# Nanobody substitutions against a Streptococcus agalactiae glycosyltransferase

The target is a glycosyltransferase family 2 protein from Streptococcus agalactiae.

Target sequence: MEKRILVSIIIPIYNSEAYLKECVQSVLQQTHPLIEVILIDDGSTDNSGGICDNLSQEDNRILVFHKKNGGVSSARNLGLDKSTGEFITFVDSDDFVAPNMIEIMLKNLITENADIAEV

Starting nanobody, numbered sequentially rather than by an antibody scheme: EVQLVESGGGLVQPGGSLRLSCTASGMKFSTNFMGWYRQAPGNQRELAATIDSLGYPDYADSVKGRFTISRDKNTVYLQMNSLKPEDTAVYYCHLEEYYGGRLDSEYWGQGTQVTVSS

The two are predicted to dock like this:
């Protein structure tokens, strides 16, 4: 299918140190190879910001941005501003996603000629 | 610098099999596609098979069911079964490397001749 399409995956983060690493690792294990993972640390007061920085050192597909706390909508908007993919989706920092999530999303979007879908 | 070294070509009768291999040295990035293109005399170079860095293959319609691409890290293999005279071509190893989701560079091997004739 469209394996050469870049997909941006935006993850807004606020005080998610317990779940964040597993969430991001599940996102990195997608069957679709061309992804950019945009981590928006929305002014976390726990170790979430540090975890984000460490993850970005381990995988060049991860971009990290830290901002003053402004709520999930403001974090999503910053993620949109930073994204460069042809398609964009959001993932909650406490979710664990299936390996074929992006692959299925792209097949559905291309087949139906639909707008960008959220997961 | 990246170098691609191909092997495994040759002369075979119709219905025969060959296995091509290609090893990439000097690869920089873990996100990449490796594969094989082929060019018969008088024709344009065309895709035969590709495989991504996660191991998922894609094939041209003309080779589906007869060719199998596989890889072990930086080495890609093309098992060619049920060979036909129409498969006669120079086969080129190909590498695309990506950084941050964008194409960084492309590389080509020197080519290995596959000839299918009685």

None of these nanobodies has been made or assayed, so every structure and binding effect is a prediction.

## Round 1: E96R and G101A

With E96R and G101A, both in CDR3, the nanobody is expected to be a much weaker binder. In the starting design, our first reference, Glu96 forms a salt bridge with the target's Arg4, and Gly101 grazes its Leu6 and Leu34. The variant cannot be placed reliably. Arginine could repel Arg4 and alanine could crowd the loop, but the two effects cannot be separated.

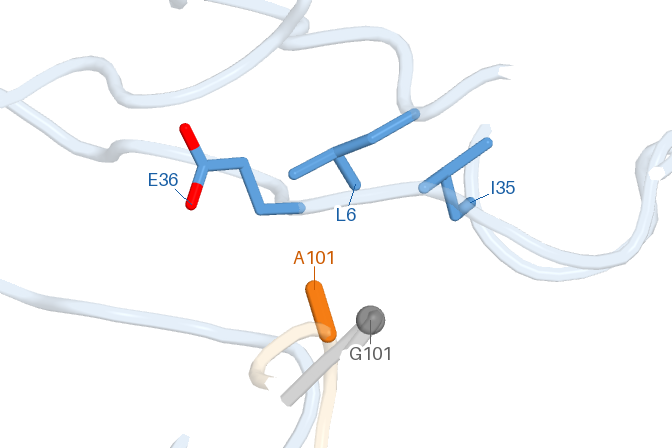
G101A is shown near the target's Leu6, Ile35 and Glu36, with the old residue gray, the new one orange and the target's residues blue. Here and below, any dashes link polar atoms that lie close in one sampled model; the text counts only contacts that most of the models share.

## Round 2: Y56R and Y99F

Y56R in CDR2 and Y99F in CDR3 are expected to give a weaker binder. In the reference, Tyr56 rests against the target's Thr31 and Tyr99 against its Asn60; the variant's position is uncertain. Added positive charge near the target's Lys3 might be responsible, as might the loss of a hydroxyl from Tyr99.

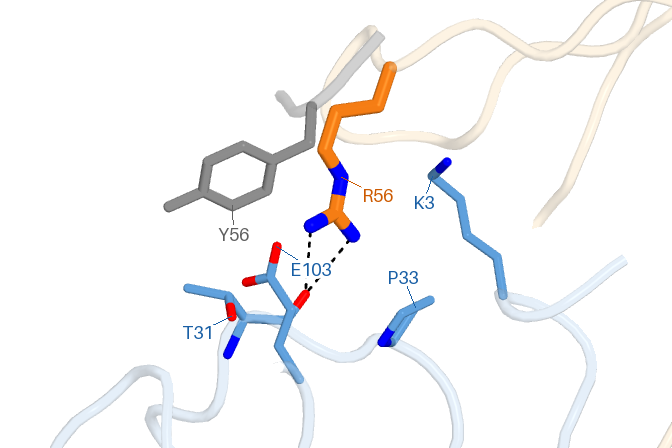
Y56R is shown with the target's Lys3, Thr31, Pro33 and Glu103.

## Round 3: Y56G

Y56G alone is expected to make a stronger binder, and it becomes the reference. The tyrosine's contact with the target's Thr31 disappears, and the backbone of Gly56 hydrogen-bonds to the target's Lys3. Glycine's small size and flexibility may let CDR2 offer its backbone to the lysine, a gain that apparently outweighs the lost ring.

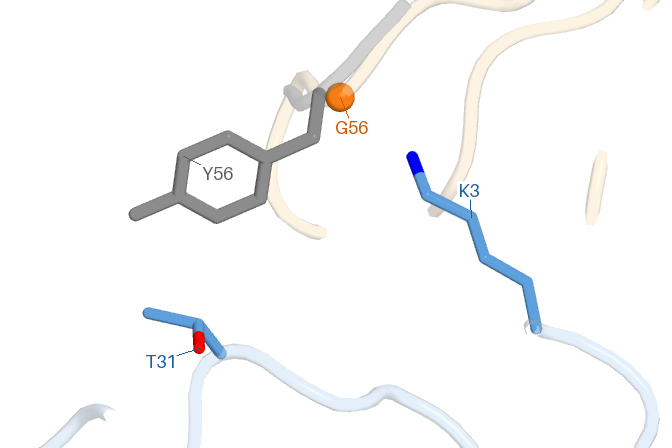
Y56G is shown with the target's Lys3 and Thr31.

## Round 4: F29L and Y98V

After F29L in CDR1 and Y98V in CDR3, a much weaker binder is expected. Phe29 only brushes the target's Asn60, whereas Tyr98 lies against its Leu34. No dependable binding mode emerges for the variant. Valine may be too short to cover Leu34, though replacing Phe29 could also disturb the shape of CDR1.

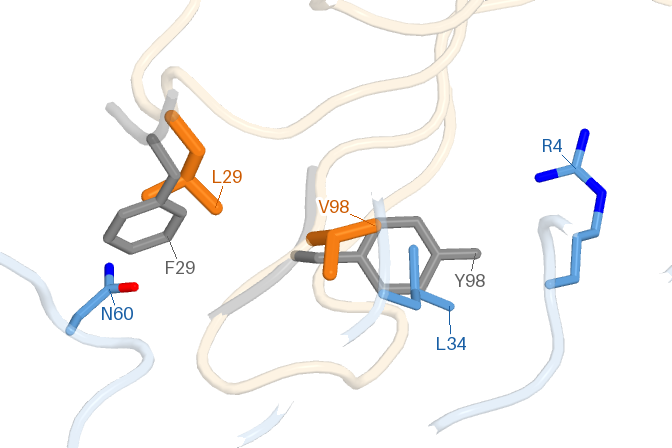
Y98V and F29L are shown with the target's Arg4, Leu34 and Asn60.

## Round 5: G56Q and Y98R

The variant carrying G56Q and Y98R is expected to be a far weaker binder. It alters both the glycine that bonds to the target's Lys3 and the ring that covers its Leu34, and the resulting complex is poorly defined. Glutamine may restrict the CDR2 backbone, while arginine brings charge to a hydrophobic contact near the target's Arg4. Either could be costly.

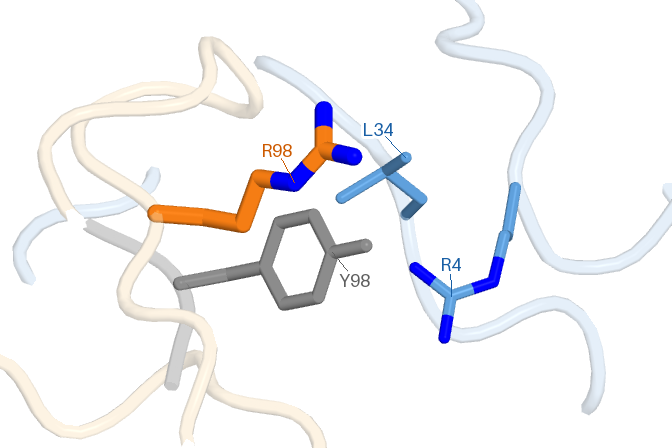
Y98R is shown with the target's Arg4 and Leu34.

## Round 6: F33W

F33W, in CDR1, is expected to yield a weaker binder. Tryptophan touches the same target residues as phenylalanine (Lys3, Arg4, Pro33 and Leu34), and the nanobody's Leu54 even gains contact with Pro33. These contacts do not explain the decline, although the larger ring may fit less comfortably.

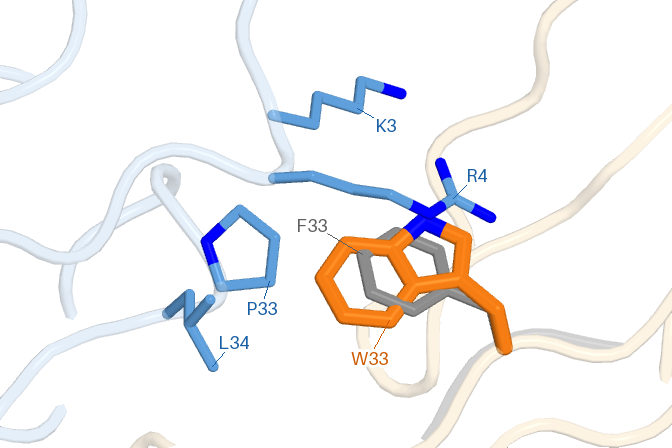
F33W is shown with the target's Lys3, Arg4, Pro33 and Leu34.

## Round 7: T31D and D52I

Together, T31D in CDR1 and D52I in CDR2 are expected to produce a much weaker binder. The nanobody's Thr31 skims the target's Pro33, Leu34 and Arg61, while Asp52 pairs with its Lys3 and leans on Pro33. The variant has no trustworthy placement. Isoleucine puts nonpolar bulk beside a charged group, and aspartate at 31 may sit poorly beside Pro33 and Leu34.

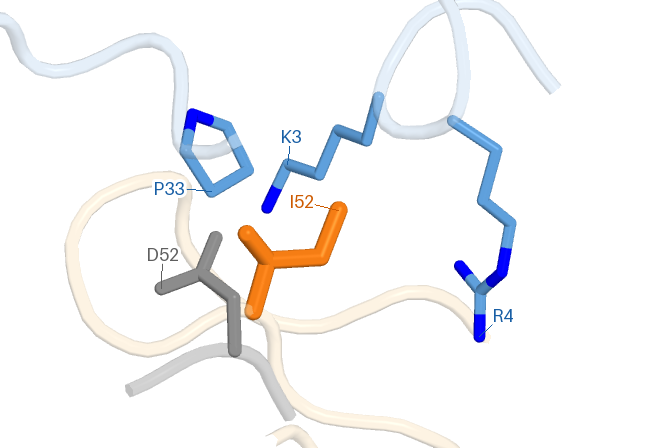
D52I, laid onto the reference's pose, is shown with the target's Lys3, Arg4 and Pro33.

## Round 8: Y98K

On its own, Y98K is expected to make the nanobody a far weaker binder. Tyrosine covers the target's Leu34, but with lysine the complex is unresolved. This isolates position 98 as sensitive. A need for a broad, uncharged surface would fit lysine here and also the valine and arginine variants of rounds 4 and 5.

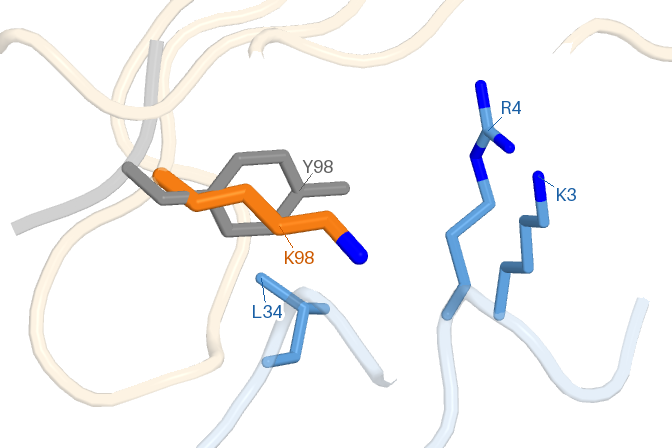
Y98K, superimposed on the reference's pose, is shown with the target's Lys3, Arg4 and Leu34.

## Round 9: F33S

F33S leads to what is expected to be a much weaker binder. Phenylalanine spans the target's Lys3, Arg4, Pro33 and Leu34, and without it no convincing arrangement is found. Serine is probably too small and polar to cover this patch. Taken with tryptophan, it suggests that the site needs a hydrophobic group of a particular size.

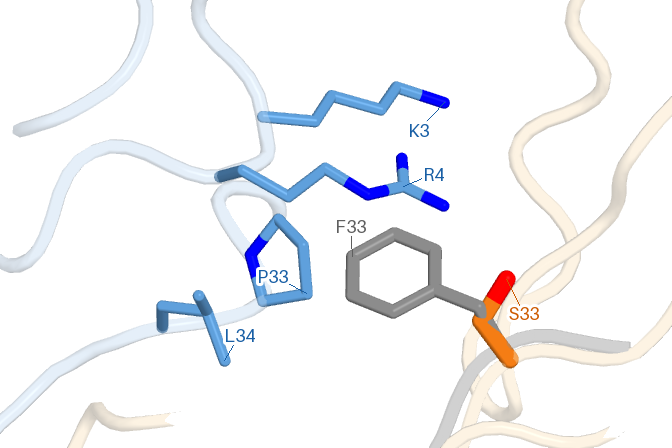
F33S, laid onto the reference's pose, is shown with the target's Lys3, Arg4, Pro33 and Leu34.

## Round 10: G101D

With G101D, the expectation is a far weaker binder. Gly101 lightly touches the target's Leu6, Leu34 and Ile35, and the aspartate variant cannot be positioned with confidence. There may be little room for a side chain, or the loop may need glycine's flexibility; both readings also fit the alanine variant of round 1. Even a residue with faint contacts can matter greatly.

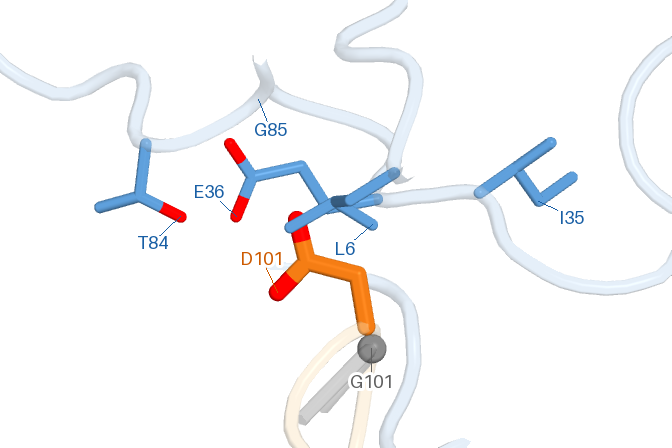
G101D, superimposed on the reference's pose, is shown with the target's Leu6, Ile35, Glu36, Thr84 and Gly85.

## Round 11: L54K and R102H

Combining L54K in CDR2 with R102H in CDR3 is expected to give a stronger binder, and both substitutions enter the reference. Leu54 rests on the target's Thr31, whereas Lys54 reaches the backbone of its Gln29 and Gln30 to form hydrogen bonds. Arg102, which bonds to the target's Thr84 in the starting design, has no lasting partner in the round 3 design. His102 restores that bond and also lies against the target's Leu6, as suits a compact ring with polar nitrogens. Either substitution, or both, could supply the gain.

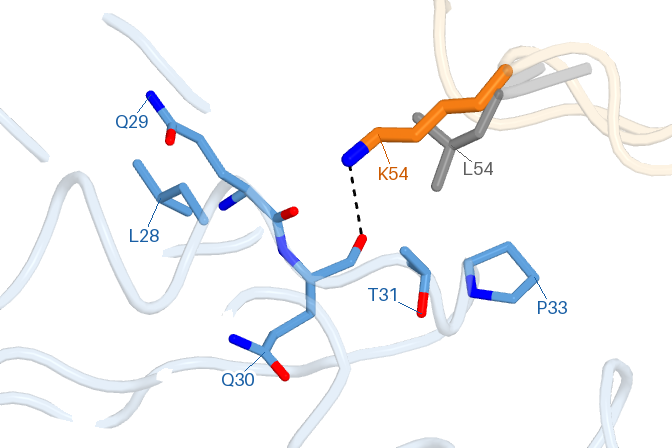
L54K is shown with the target's Leu28, Gln29, Gln30, Thr31 and Pro33.

## Round 12: G56I and E96Y

A much weaker binder is expected from G56I with E96Y. In the reference, the Gly56 backbone bonds to the target's Lys3 and Glu96 pairs with its Arg4; where the variant sits is unclear. Branched isoleucine may constrain CDR2, and tyrosine cannot supply the negative charge for a salt bridge.

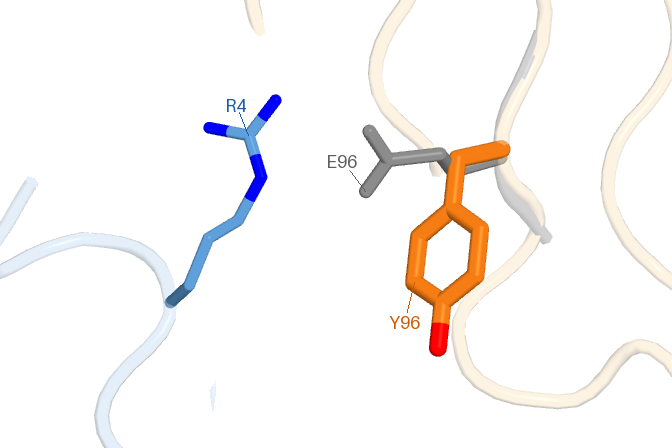
E96Y, laid onto the reference's pose, is shown with the target's Arg4.

## Round 13: D52S and S53D

The neighboring CDR2 substitutions D52S and S53D are expected to make a stronger binder, which becomes the reference. Ser52 keeps contact with the target's Pro33 but gives up the salt bridge to its Lys3. Asp53 just reaches Pro33, where Ser53 has no stable partner.

Elsewhere, the nanobody's Thr50 gains a hydrogen bond to the target's Arg4, and Gly56 loses its bond to Lys3. Lys54 now touches Pro33 but also approaches the target's like-charged Arg61. This mix suggests that CDR2 settles into a better overall fit, with neither substitution individually credited. Since the Asp52 salt bridge proves dispensable here, its loss alone may not explain round 7.

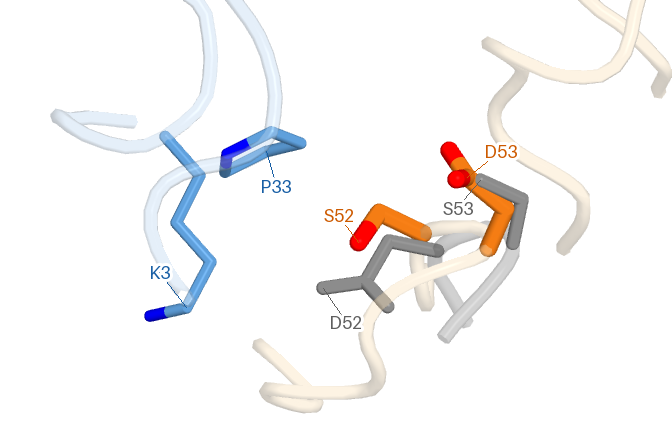
D52S and S53D are shown with the target's Lys3 and Pro33.

## Round 14: F33Y and H102V

When F33Y accompanies H102V, the nanobody is expected to be a weaker binder. Tyr33 retains the target's Arg4, Pro33 and Leu34 but loses Lys3, and the reference's salt bridge between nanobody Asp58 and Lys3 also disappears. Val102 keeps neither of histidine's contacts, with the target's Leu6 and Thr84. The nanobody's Thr31 gains packing against Pro33, apparently too little to offset losses at both sites.

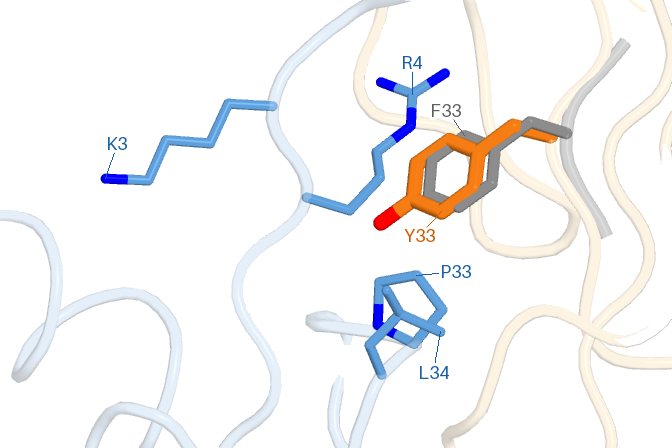
F33Y is shown with the target's Lys3, Arg4, Pro33 and Leu34.

## Round 15: F33E and H102N

F33E and H102N together are expected to give a far weaker binder. The reference's Phe33 covers the target's Lys3, Arg4, Pro33 and Leu34, and His102 engages its Leu6 and Thr84; the variant finds no reliable fit. Glutamate might seem suited to lysine and arginine, but the ring probably relies on their hydrocarbon stems and the nonpolar residues alongside. Asparagine can still hydrogen-bond, yet offers less surface to Leu6.

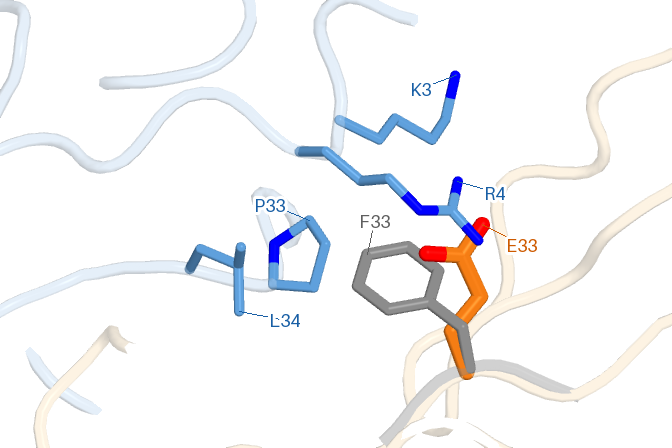
F33E, superimposed on the reference's pose, is shown with the target's Lys3, Arg4, Pro33 and Leu34.

## Round 16: T31Y and E96D

With T31Y and E96D, a much weaker binder is expected. The nanobody's Thr31 sits at the edge of the target's Pro33, Leu34 and Arg61, and Glu96 pairs with its Arg4. The variant's orientation is uncertain. Aspartate preserves the charge but may fall short of Arg4, while tyrosine may be too bulky at 31.

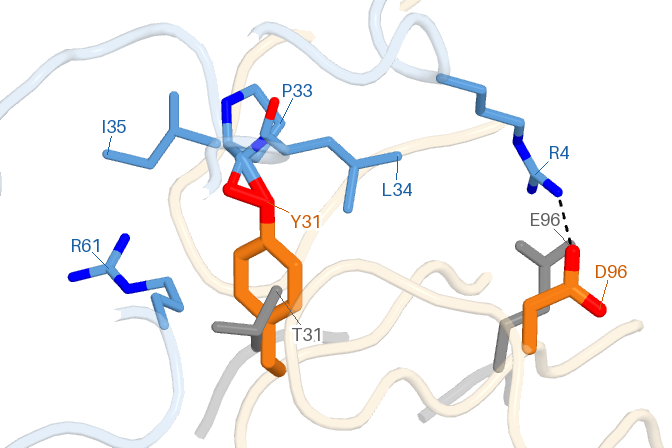
T31Y and E96D are shown with the target's Arg4, Pro33, Leu34, Ile35 and Arg61.

## What the predictions favor

The best design comes from round 13 and carries D52S, S53D, L54K, Y56G and R102H. It is expected to be a much stronger binder than the starting nanobody, and its interface is modelled with confidence.

Final sequence: EVQLVESGGGLVQPGGSLRLSCTASGMKFSTNFMGWYRQAPGNQRELAATISDKGGPDYADSVKGRFTISRDKNTVYLQMNSLKPEDTAVYYCHLEEYYGGHLDSEYWGQGTQVTVSS

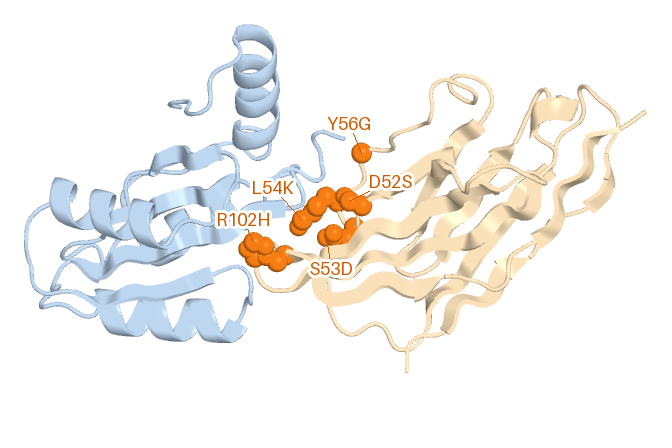
The final complex is shown with the target pale blue, the nanobody pale orange and the side chains that differ from the start as orange spheres.

The predictions favor an aromatic core: Phe33 over the target's Lys3, Arg4, Pro33 and Leu34, with Tyr98 also covering Leu34. Around it, the nanobody's Asp58 pairs with Lys3, while Glu96 and Thr50 engage Arg4. Every variant that replaces Glu96 fares much worse, though each also carries another substitution.

In CDR2, the favored combination is a small Ser52 against the target's Pro33, Asp53 beside it, a long Lys54 along the target's Thr31 and Pro33, and glycine at 56. In CDR3, Tyr99 and the Gly100 backbone meet the target's Asn60, Gly101 stays free of a side chain, and His102 offers both packing for the target's Leu6 and a hydrogen bond to its Thr84.

The clearest things to avoid, each shown by a lone substitution, are serine or tryptophan at 33, lysine at 98, aspartate at 101 and the original tyrosine at 56. With less certainty, the predictions also argue against shortening Glu96 or removing its charge.